Student: The target is the iron-sulfur cluster assembly protein CyaY from Neisseriaceae: MMTESEFLQHSDRLFAHIEDKIDEAGLDFDCRLAGNVLTIEADDGTQIIVNRHTPNQELWIAAKSGGYHFSHQNGAWLATRDGSEFFAVLNQALSAAAGETAEIPPFSG

The starting nanobody, numbered sequentially along its chain, is: QVQLQESGGGLVQAGGSLRLSCTTSGRISSILTMSWFRQAPGEEREFVGAIILIVDGHDYADSVKGRFTISRDNAKNTFYLQMNSLKTEDTAVYYCAAGYGLDGDRESDVDYWGQGTQVTVSS

Computed backbone of the complex, before any changes:
Amino acid sequence: MMTESEFLQHSDRLFAHIEDKIDEAGLDFDCRLAGNVLTIEADDGTQIIVNRHTPNQELWIAAKSGGYHFSHQNGAWLATRDGSEFFAVLNQALSAAAGETAEIPPFSG
Amino acid sequence: QVQLQESGGGLVQAGGSLRLSCTTSGRISSILTMSWFRQAPGEEREFVGAIILIVDGHDYADSVKGRFTISRDNAKNTFYLQMNSLKTEDTAVYYCAAGYGLDGDRESDVDYWGQGTQVTVSS
């Protein structure tokens, strides 16, 4: 469904959305983007990694709760293991790292 | 360039415990994920659990969650699988696995395999 170029452009905007919404919500995380890897770090050093895997056209989240890989299906990123939506998983990881509710709105393209 | 050696397998009664070890050597600094898989006779190899090193992330198959725990000893370059409340369906060859990726629950993400260690759970 996506070309490689479309995947890269969509995921670039998704990474920017994550950074922007963490800042806009005033959440206490430091975001660093380097190439394919967005690192989200809490004050205590807890990290959440959002990574893109271009050969499989997947996004990955690595957090203390484990690793998740997502494919793009009809405008949403859904976990290949169980169908969980990308931002639902990310928000659970953010909230766990913060020790309180910490959520950002989904990206709609 | 990475060597993995499992040990600690054996025969144990249902309800019992075992701890498996996976000693790592070679060029291990680039390894991001350590996993355990298992394979019963006539079945496909299945994911048991993983530790994602940079985030200290722990992931477990539903069938072992709450009973199995992965831990590590960095001074010994060793990873452990603590298996408690063992059931006869846990009988399998257990494999240590290492990968350069952040997700270790698929065989396609594994870059290095150990030789395996047999665990047999009797009723």
């Amino acid at each position: 469904m996506m070309t490689e170029s479309e995947f890269l452009q969509h995921s670039d905007r998704l990474f920017a959305h994550i950074e922007d919404k963490i800042d806009e919500a005033g959440l206490d995380f430091d975001c660093r983007l380097a190439g394919n890897v967005l690192t989200i770090e809490a004050d205590d050093g807890t990290q959440i990694i959002v990574n893109r895997h271009t050969p499989n056209q997947e996004l990955w989240i690595a957090a203390k709760s484990g690793g998740y890989h997502f494919s793009h299906q009809n405008g949403a990123w859904l976990a290949t293991r169980d169908g969980s939506e990308f931002f639902a998983v990310l928000n659970q990881a953010l909230s766990a790292a913060a020790g309180e509710t910490a959520e950002i709105p989904p990206f709609s393209g | 360039q990475v060597q993995l050696q499992e040990s600690g397998g054996g025969l144990v009664q249902a309800g019992g415990s075992l701890r498996l070890s996976c000693t790592t050597s070679g060029r291990i600094s680039s390894i991001l994920t350590m996993s355990w898989f298992r394979q019963a006779p006539g079945e496909e190899r299945e994911f048991v659990g993983a530790i994602i090193l940079i985030v200290d992330g722990h992931d477990y198959a539903d069938s072992v969650k709450g009973r199995f725990t992965i831990s590590r000893d960095n001074a010994k370059n060793t990873f452990y699988l603590q298996m408690n409340s063992l059931k006869t369906e846990d009988t399998a060859v257990y494999y240590c696995a290492a990968g350069y990726g952040l997700d270790g629950d698929r065989e396609s993400d594994v870059d290095y395999w150990g030789q395996g260690t047999q665990v047999t759970v009797s009723s």

Tutor: All structures and outcomes here come from computed predictions of the interface, not from measurements of binding.

Student: What does V55I in the binder's CDR2 do?

Tutor: This mutant ranks far lower than the starting design, which remains our template. V55 rests against the target's Q47, A62 and A63, but with isoleucine the binder cannot be placed reliably. The site may lack room for an extra methyl group, though there are no dependable new contacts to confirm that.

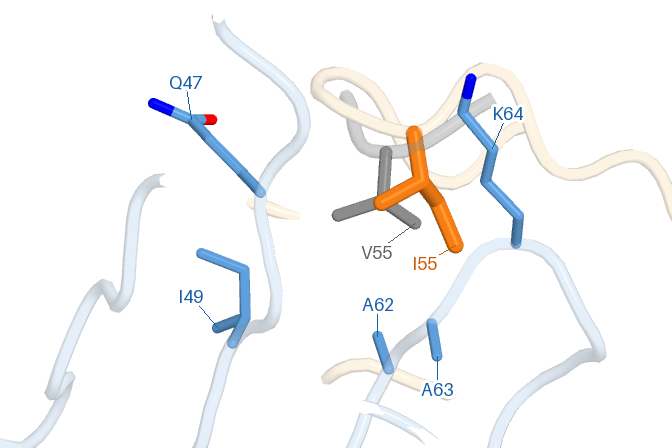
V55I beside target Q47, A62 and A63, with the old side chain in gray, the new one in orange and target residues in blue. In every panel, a dashed line is a polar contact in that particular model; some don't hold up in repeat predictions, and the text doesn't count them.

Student: How about D103F in CDR3?

Tutor: The modelled interface improves, and this mutant becomes the template. Aspartate hydrogen-bonds to the target's H69 and lies against it. Phenylalanine gives up that bond but covers both H69 and G67, while the binder's D59 gains a hydrogen bond to the G67 backbone. This patch seems to suit a broad aromatic face better than a small charged group.

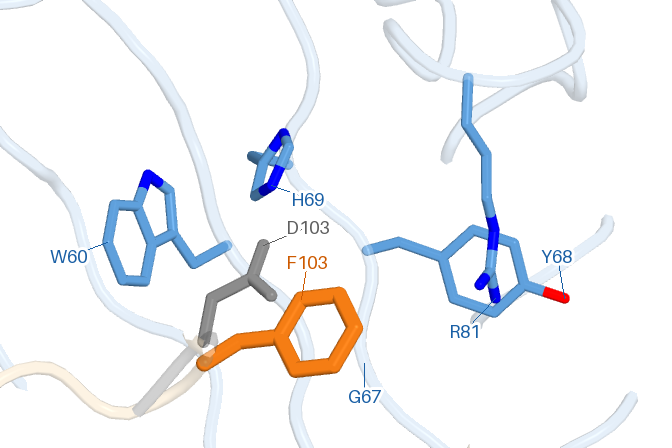
D103F with target W60, G67, Y68, H69 and R81.

Student: And I54V in CDR2?

Tutor: The ranking is essentially unchanged, so the template keeps I54. Either side chain only grazes the target's Q47 and I49, which may be why removing a methyl group matters so little.

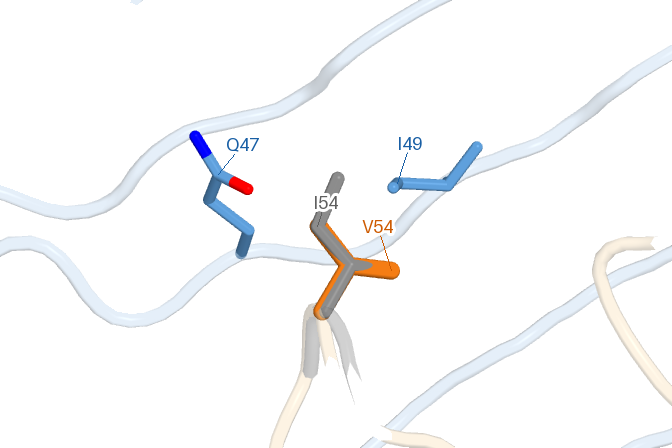
I54V near target Q47 and I49.

Student: What happens with L32K in CDR1 and G101M in CDR3 together?

Tutor: The pair is expected to enhance affinity, and both edits enter the template. Binder position 32 makes no consistent target contact as leucine or lysine. G101 hardly reaches the target's W60, whereas methionine lays its flexible, nonpolar side chain against the rings of both W60 and H53. That packing is a plausible explanation, but neither edit appears alone, so the credit cannot be assigned.

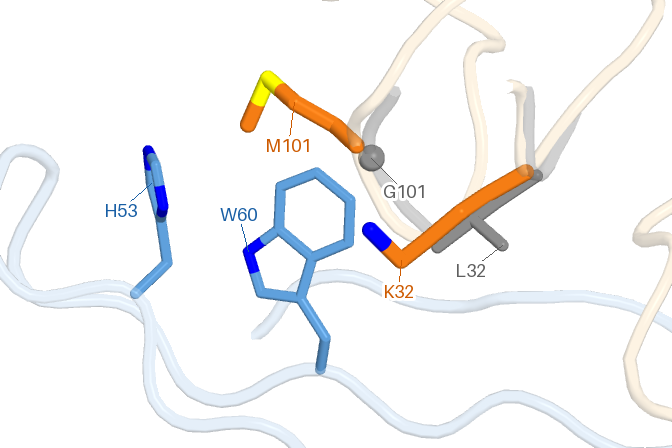
G101M and L32K, shown with target H53 and W60.

Student: What about G57L in CDR2?

Tutor: It ranks far below the template. G57 sits just at the edge of the target's A63 and K64, and the leucine mutant has no trustworthy bound arrangement. Glycine fits tight spaces and allows backbone angles that other residues resist. Either property could matter here.

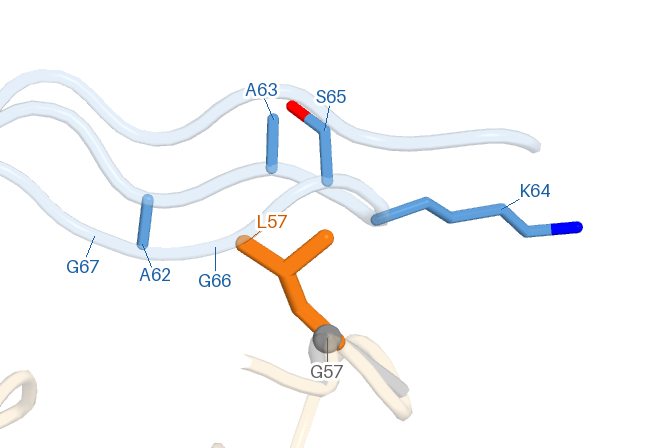
G57L laid onto the template's pose, beside the target stretch from A62 to G67.

Student: How does D105P in CDR3 fare?

Tutor: The modelled interface deteriorates, so D105 stays. Aspartate hydrogen-bonds to the target's H69, while proline makes no lasting contact. The backbone of binder F103 picks up a hydrogen bond to H69, but binder L102 loses its packing against target A62. Proline removes a polar group and restricts the backbone, so it may also shift its neighbours.

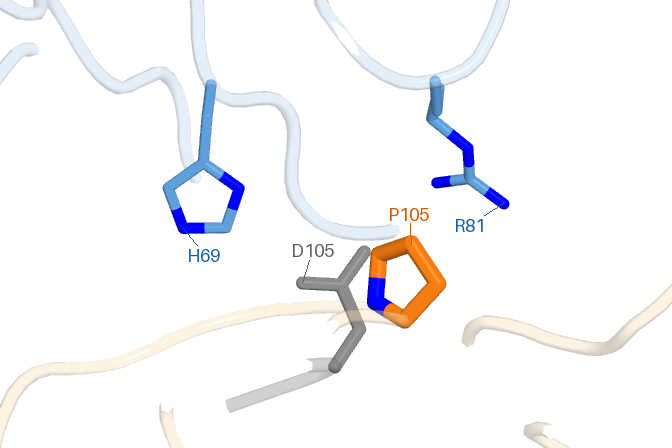
D105P with target H69 and R81.

Student: And S108R, further along that loop?

Tutor: This one ranks higher and is the new template. Serine has no regular partner on the target, whereas the long, positive arginine forms a salt bridge with the target's E58. Binder D109 also settles against target W60, although binder F103 loses its contact with target H69. The new charge pair probably helps, perhaps along with a small rearrangement of the loop.

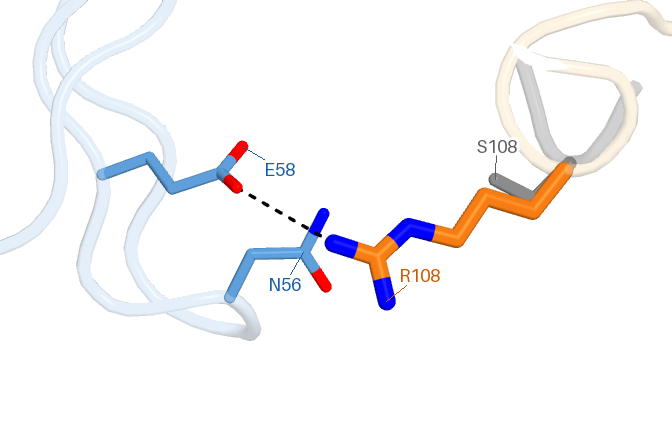
S108R near target N56 and E58.

Student: What does G57V do in CDR2?

Tutor: It is expected to reduce affinity greatly, and the template keeps glycine. Valine itself makes more contact, touching the target's A63, K64 and G66. However, binder I52 comes away from target G66, and binder V55 from target A62 and A63. Together with G57L, this suggests that bulk here disturbs the way the rest of CDR2 sits.

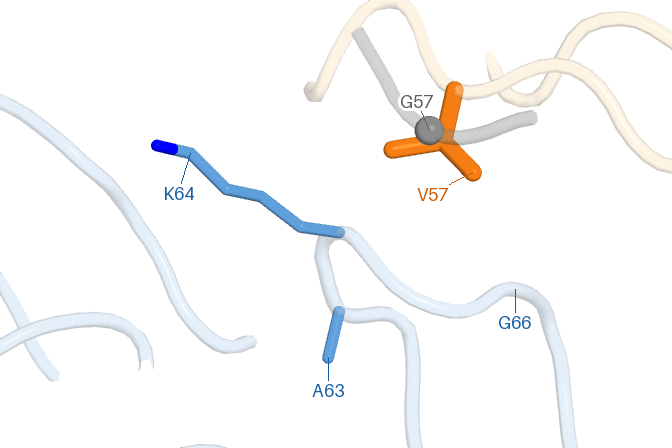
G57V with target A63, K64 and G66.

Student: What comes of R106M in CDR3?

Tutor: The modelled interface deteriorates sharply. R106 forms a salt bridge with the target's E58, and both hydrogen-bonds to H69 and lies against it. Methionine keeps only the packing. Elsewhere, binder F103 regains contact with H69, but binder D105 and D109 stop packing against target H69 and W60, respectively. A long side chain seems insufficient without arginine's charged, hydrogen-bonding tip, and R106 stays.

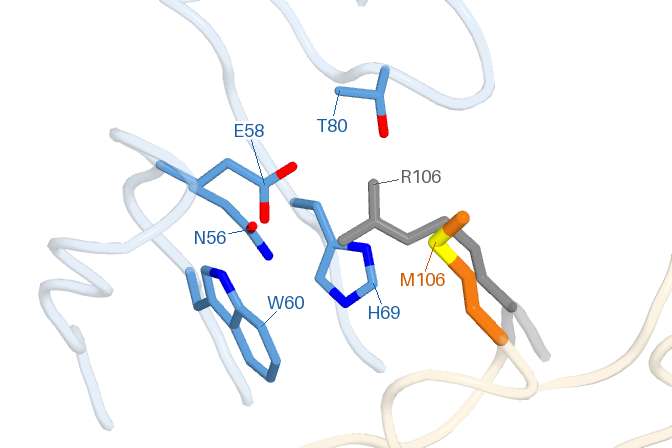
R106M among target N56, E58, W60, H69 and T80.

Student: How about F103R?

Tutor: That mutant ranks far lower. In the current template, F103 lies against the target's W60 and G67. Arginine instead contacts target H69 and hydrogen-bonds to it and to T80. Meanwhile, binder D59 loses its hold on target G66 and G67, and binder D105 loses its hydrogen bond to H69. The new polar contacts appear to come at the expense of more useful ones.

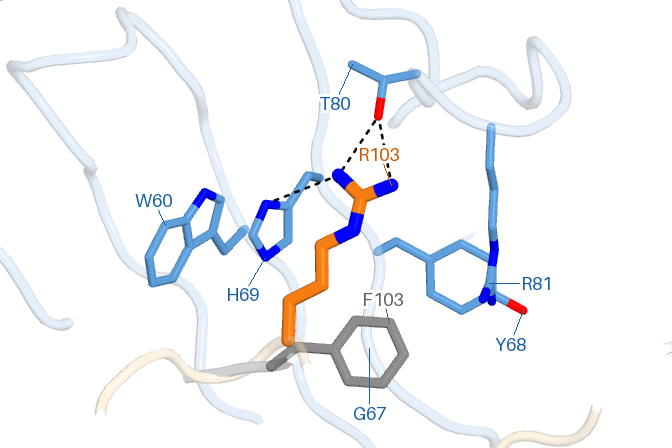
F103R with target W60, G67, H69, T80 and R81.

Student: And F103N?

Tutor: It is expected to reduce affinity. Asparagine still touches the target's W60 but trades G67 for H69. The binder's D105 also stops packing against H69, and its D109 against W60. A small amide probably cannot fill the space or support the loop as the phenyl ring does.

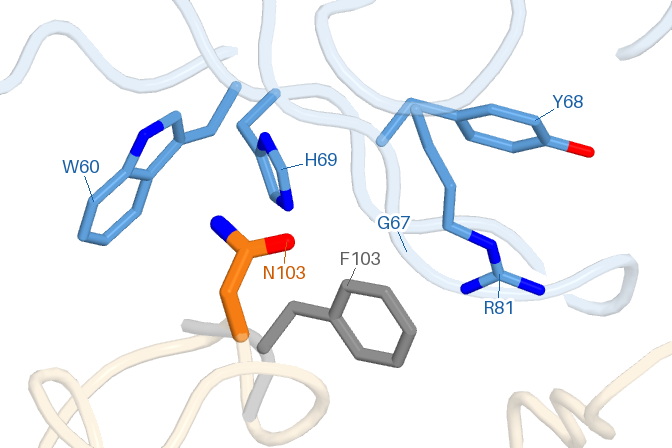
F103N beside target W60, G67 and H69.

Student: What if CDR3 carries both L102F and R106K?

Tutor: The ranking falls a long way, and neither edit is kept. L102 nestles among the target's I49, N51, W60 and A62. Phenylalanine retains I49 and N51 and reaches target V37, but leaves W60 and A62. Lysine, though still positive, holds none of arginine's contacts with target E58 and H69. Binder F103 also swaps W60 for H69, and binder D105 loses its contacts with H69. Both edited sites are disrupted, so the blame cannot be divided.

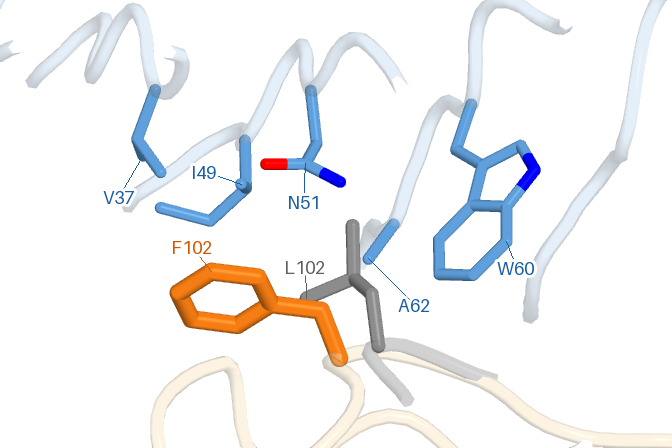
L102F with target V37, I49, N51, W60 and A62.

Student: What does F103D do in this template?

Tutor: Restoring the starting residue makes the modelled interface deteriorate markedly. Aspartate again touches and hydrogen-bonds to the target's H69, but the ring's contacts with W60 and G67 disappear. So does the packing of binder D105 against H69 and of binder D109 against W60. As the earlier D103F comparison suggests, that hydrogen bond seems a poor substitute for aromatic packing.

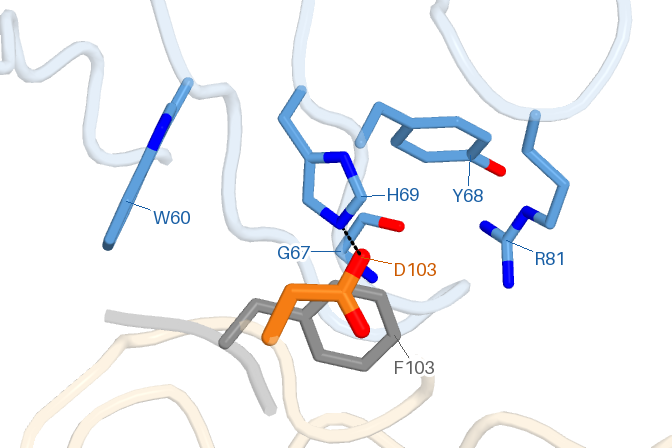
F103D near target W60, G67 and H69.

Student: How does D59E in CDR2 compare?

Tutor: It ranks lower, so D59 remains. Glutamate preserves the packing against the target's G66 and the salt bridge with R81, but loses the hydrogen bond to the G67 backbone. Since the charge is the same, the likely issue is reach: the shorter aspartate can place its carboxylate to serve both G67 and R81.

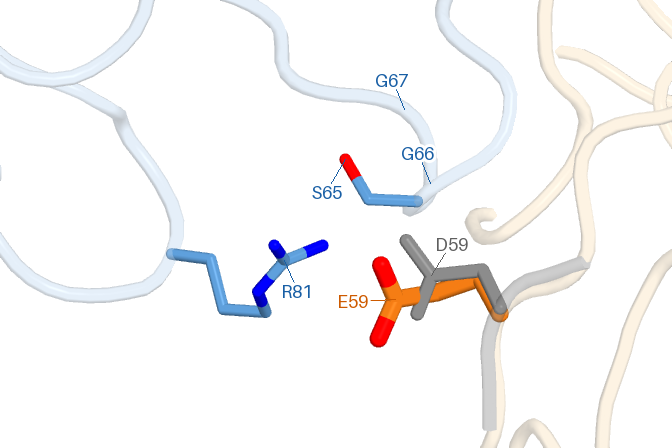
D59E with target S65, G66, G67 and R81.

Student: And L102V in CDR3?

Tutor: A large reduction in affinity is expected. Valine keeps leucine's contacts with the target's W60 and A62 but falls short of I49 and N51. Binder F103 gains contact with target H69, which does not make up the difference. Being hydrophobic is apparently not enough at this position, as the side chain also has to span the patch.

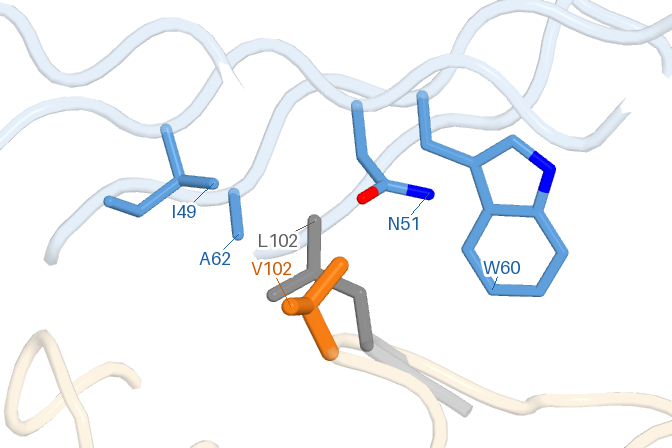
L102V among target I49, N51, W60 and A62.

Student: What about F103T?

Tutor: The mutant ranks below the template. Threonine touches the target's W60 and G67, as phenylalanine does, and adds H69. Yet binder L102 loses contact with target A62, and binder D109 with W60. A smaller residue can reach the same partners while, it seems, supporting the surrounding loop less well. F103 stays.

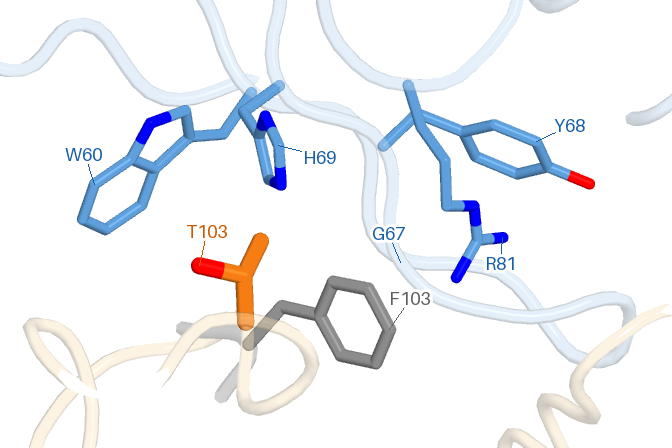
F103T with target W60, G67 and H69.

Student: What is the effect of D109I in CDR3?

Tutor: The modelled interface deteriorates substantially. D109 rests against the target's W60, while isoleucine finds no stable partner. The changes also spread: binder D59 loses target G66 and G67, binder D105 loses its salt bridge with target R81, and binder R106 ends up near the like charge of R81. D109 may help organize this charged region, although its own target contact does not explain how.

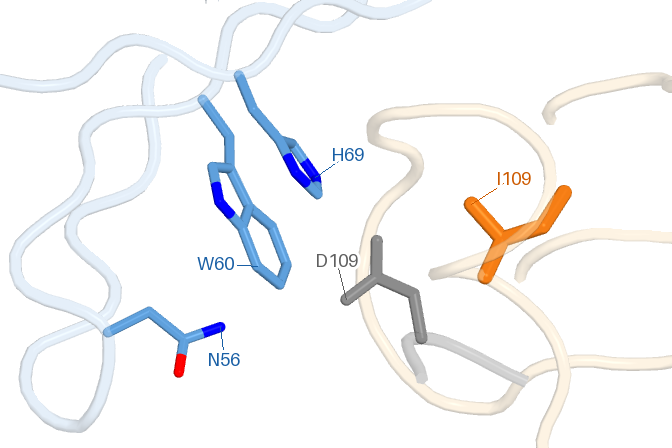
D109I near target N56, W60 and H69.

Student: How does D105Y turn out?

Tutor: It ranks much lower and is not carried forward. Tyrosine lies against the target's H69 and R81, and hydrogen-bonds to T80 and the R81 backbone. It gives up aspartate's salt bridge with R81 and hydrogen bond to H69. The backbone of binder F103 gains a bond to H69, but both F103 and binder D109 leave target W60. With D105P, this points to a preference for a compact acidic residue.

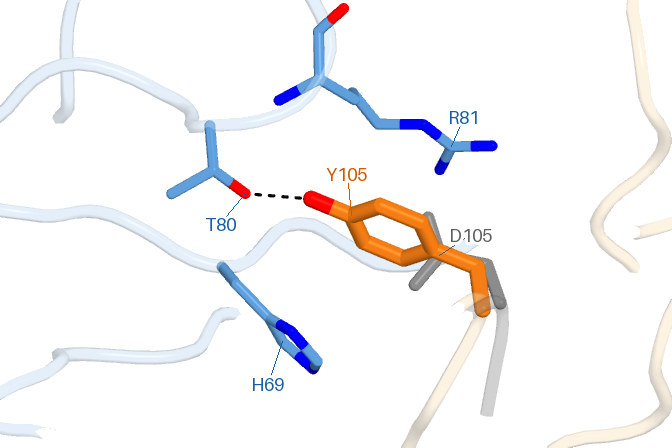
D105Y with target H69, T80 and R81.

Student: And D109G?

Tutor: This edit is expected to reduce affinity considerably, so the template is unchanged. Glycine loses aspartate's contact with the target's W60. The binder also loses D59's hydrogen bond to target G67, L102's packing against target A62 and R106's salt bridge with target E58. Because both isoleucine and glycine disturb contacts elsewhere, D109 plausibly helps hold CDR3 in position.

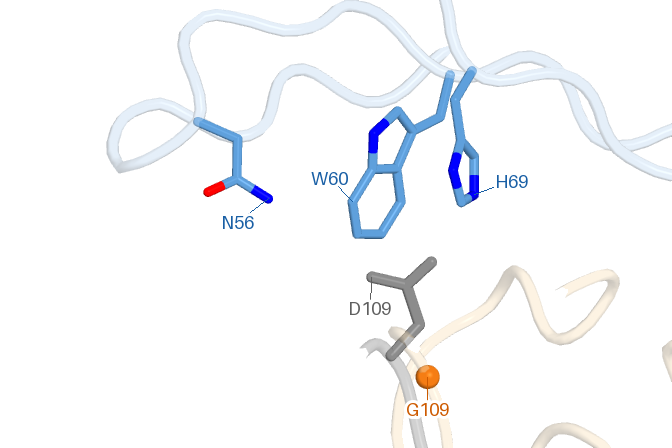
D109G beside target N56, W60 and H69.

Student: Which design ranks highest overall?

Tutor: The template carrying L32K, G101M, D103F and S108R. It ranks far above the start, and its interface is predicted with confidence. Its sequence is: QVQLQESGGGLVQAGGSLRLSCTTSGRISSIKTMSWFRQAPGEEREFVGAIILIVDGHDYADSVKGRFTISRDNAKNTFYLQMNSLKTEDTAVYYCAAGYMLFGDRERDVDYWGQGTQVTVSS

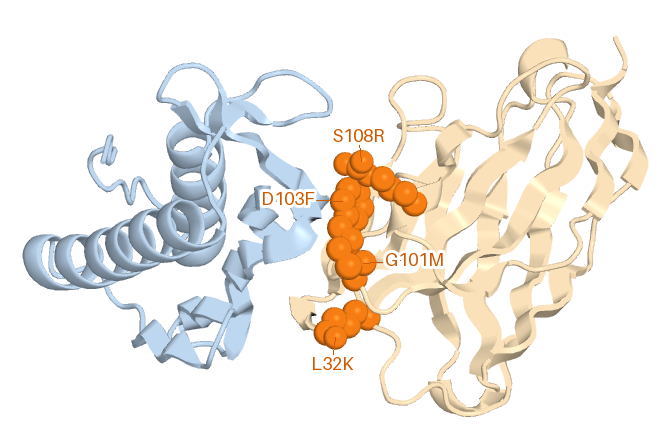
The whole final complex, with the target in pale blue, the binder in pale orange and the side chains that differ from the start as orange spheres.

Student: So what does this target want from a binder?

Tutor: The predictions favor well-fitted nonpolar side chains from CDR3 against the target's strands. Leucine at 102 spans target I49, N51, W60 and A62, and phenylalanine at 103 covers W60 and G67. Methionine at 101 adds packing against target H53 and W60, though its benefit is seen only alongside L32K.

Around that patch, they favor complementary charges with suitable reach. Binder arginines at 106 and 108 pair with target E58, and aspartates at 59 and 105 pair with target R81. The binder's D105 and R106 also hydrogen-bond to target H69, while its D109 touches W60 and appears to support the loop.

In CDR2, they favor a close fit. Binder I52 and V55 pack around target A62, binder H58 makes a backbone-to-backbone hydrogen bond with target K64, and position 57 stays glycine.

The changes they disfavor in the binder are added bulk at 55 or 57, a longer acid at 59, a shorter side chain at 102, polar or charged residues at 103, and loss of the charged residues at 105, 106 or 109. Even an edit that gains contacts of its own can rank lower when its neighbours lose theirs.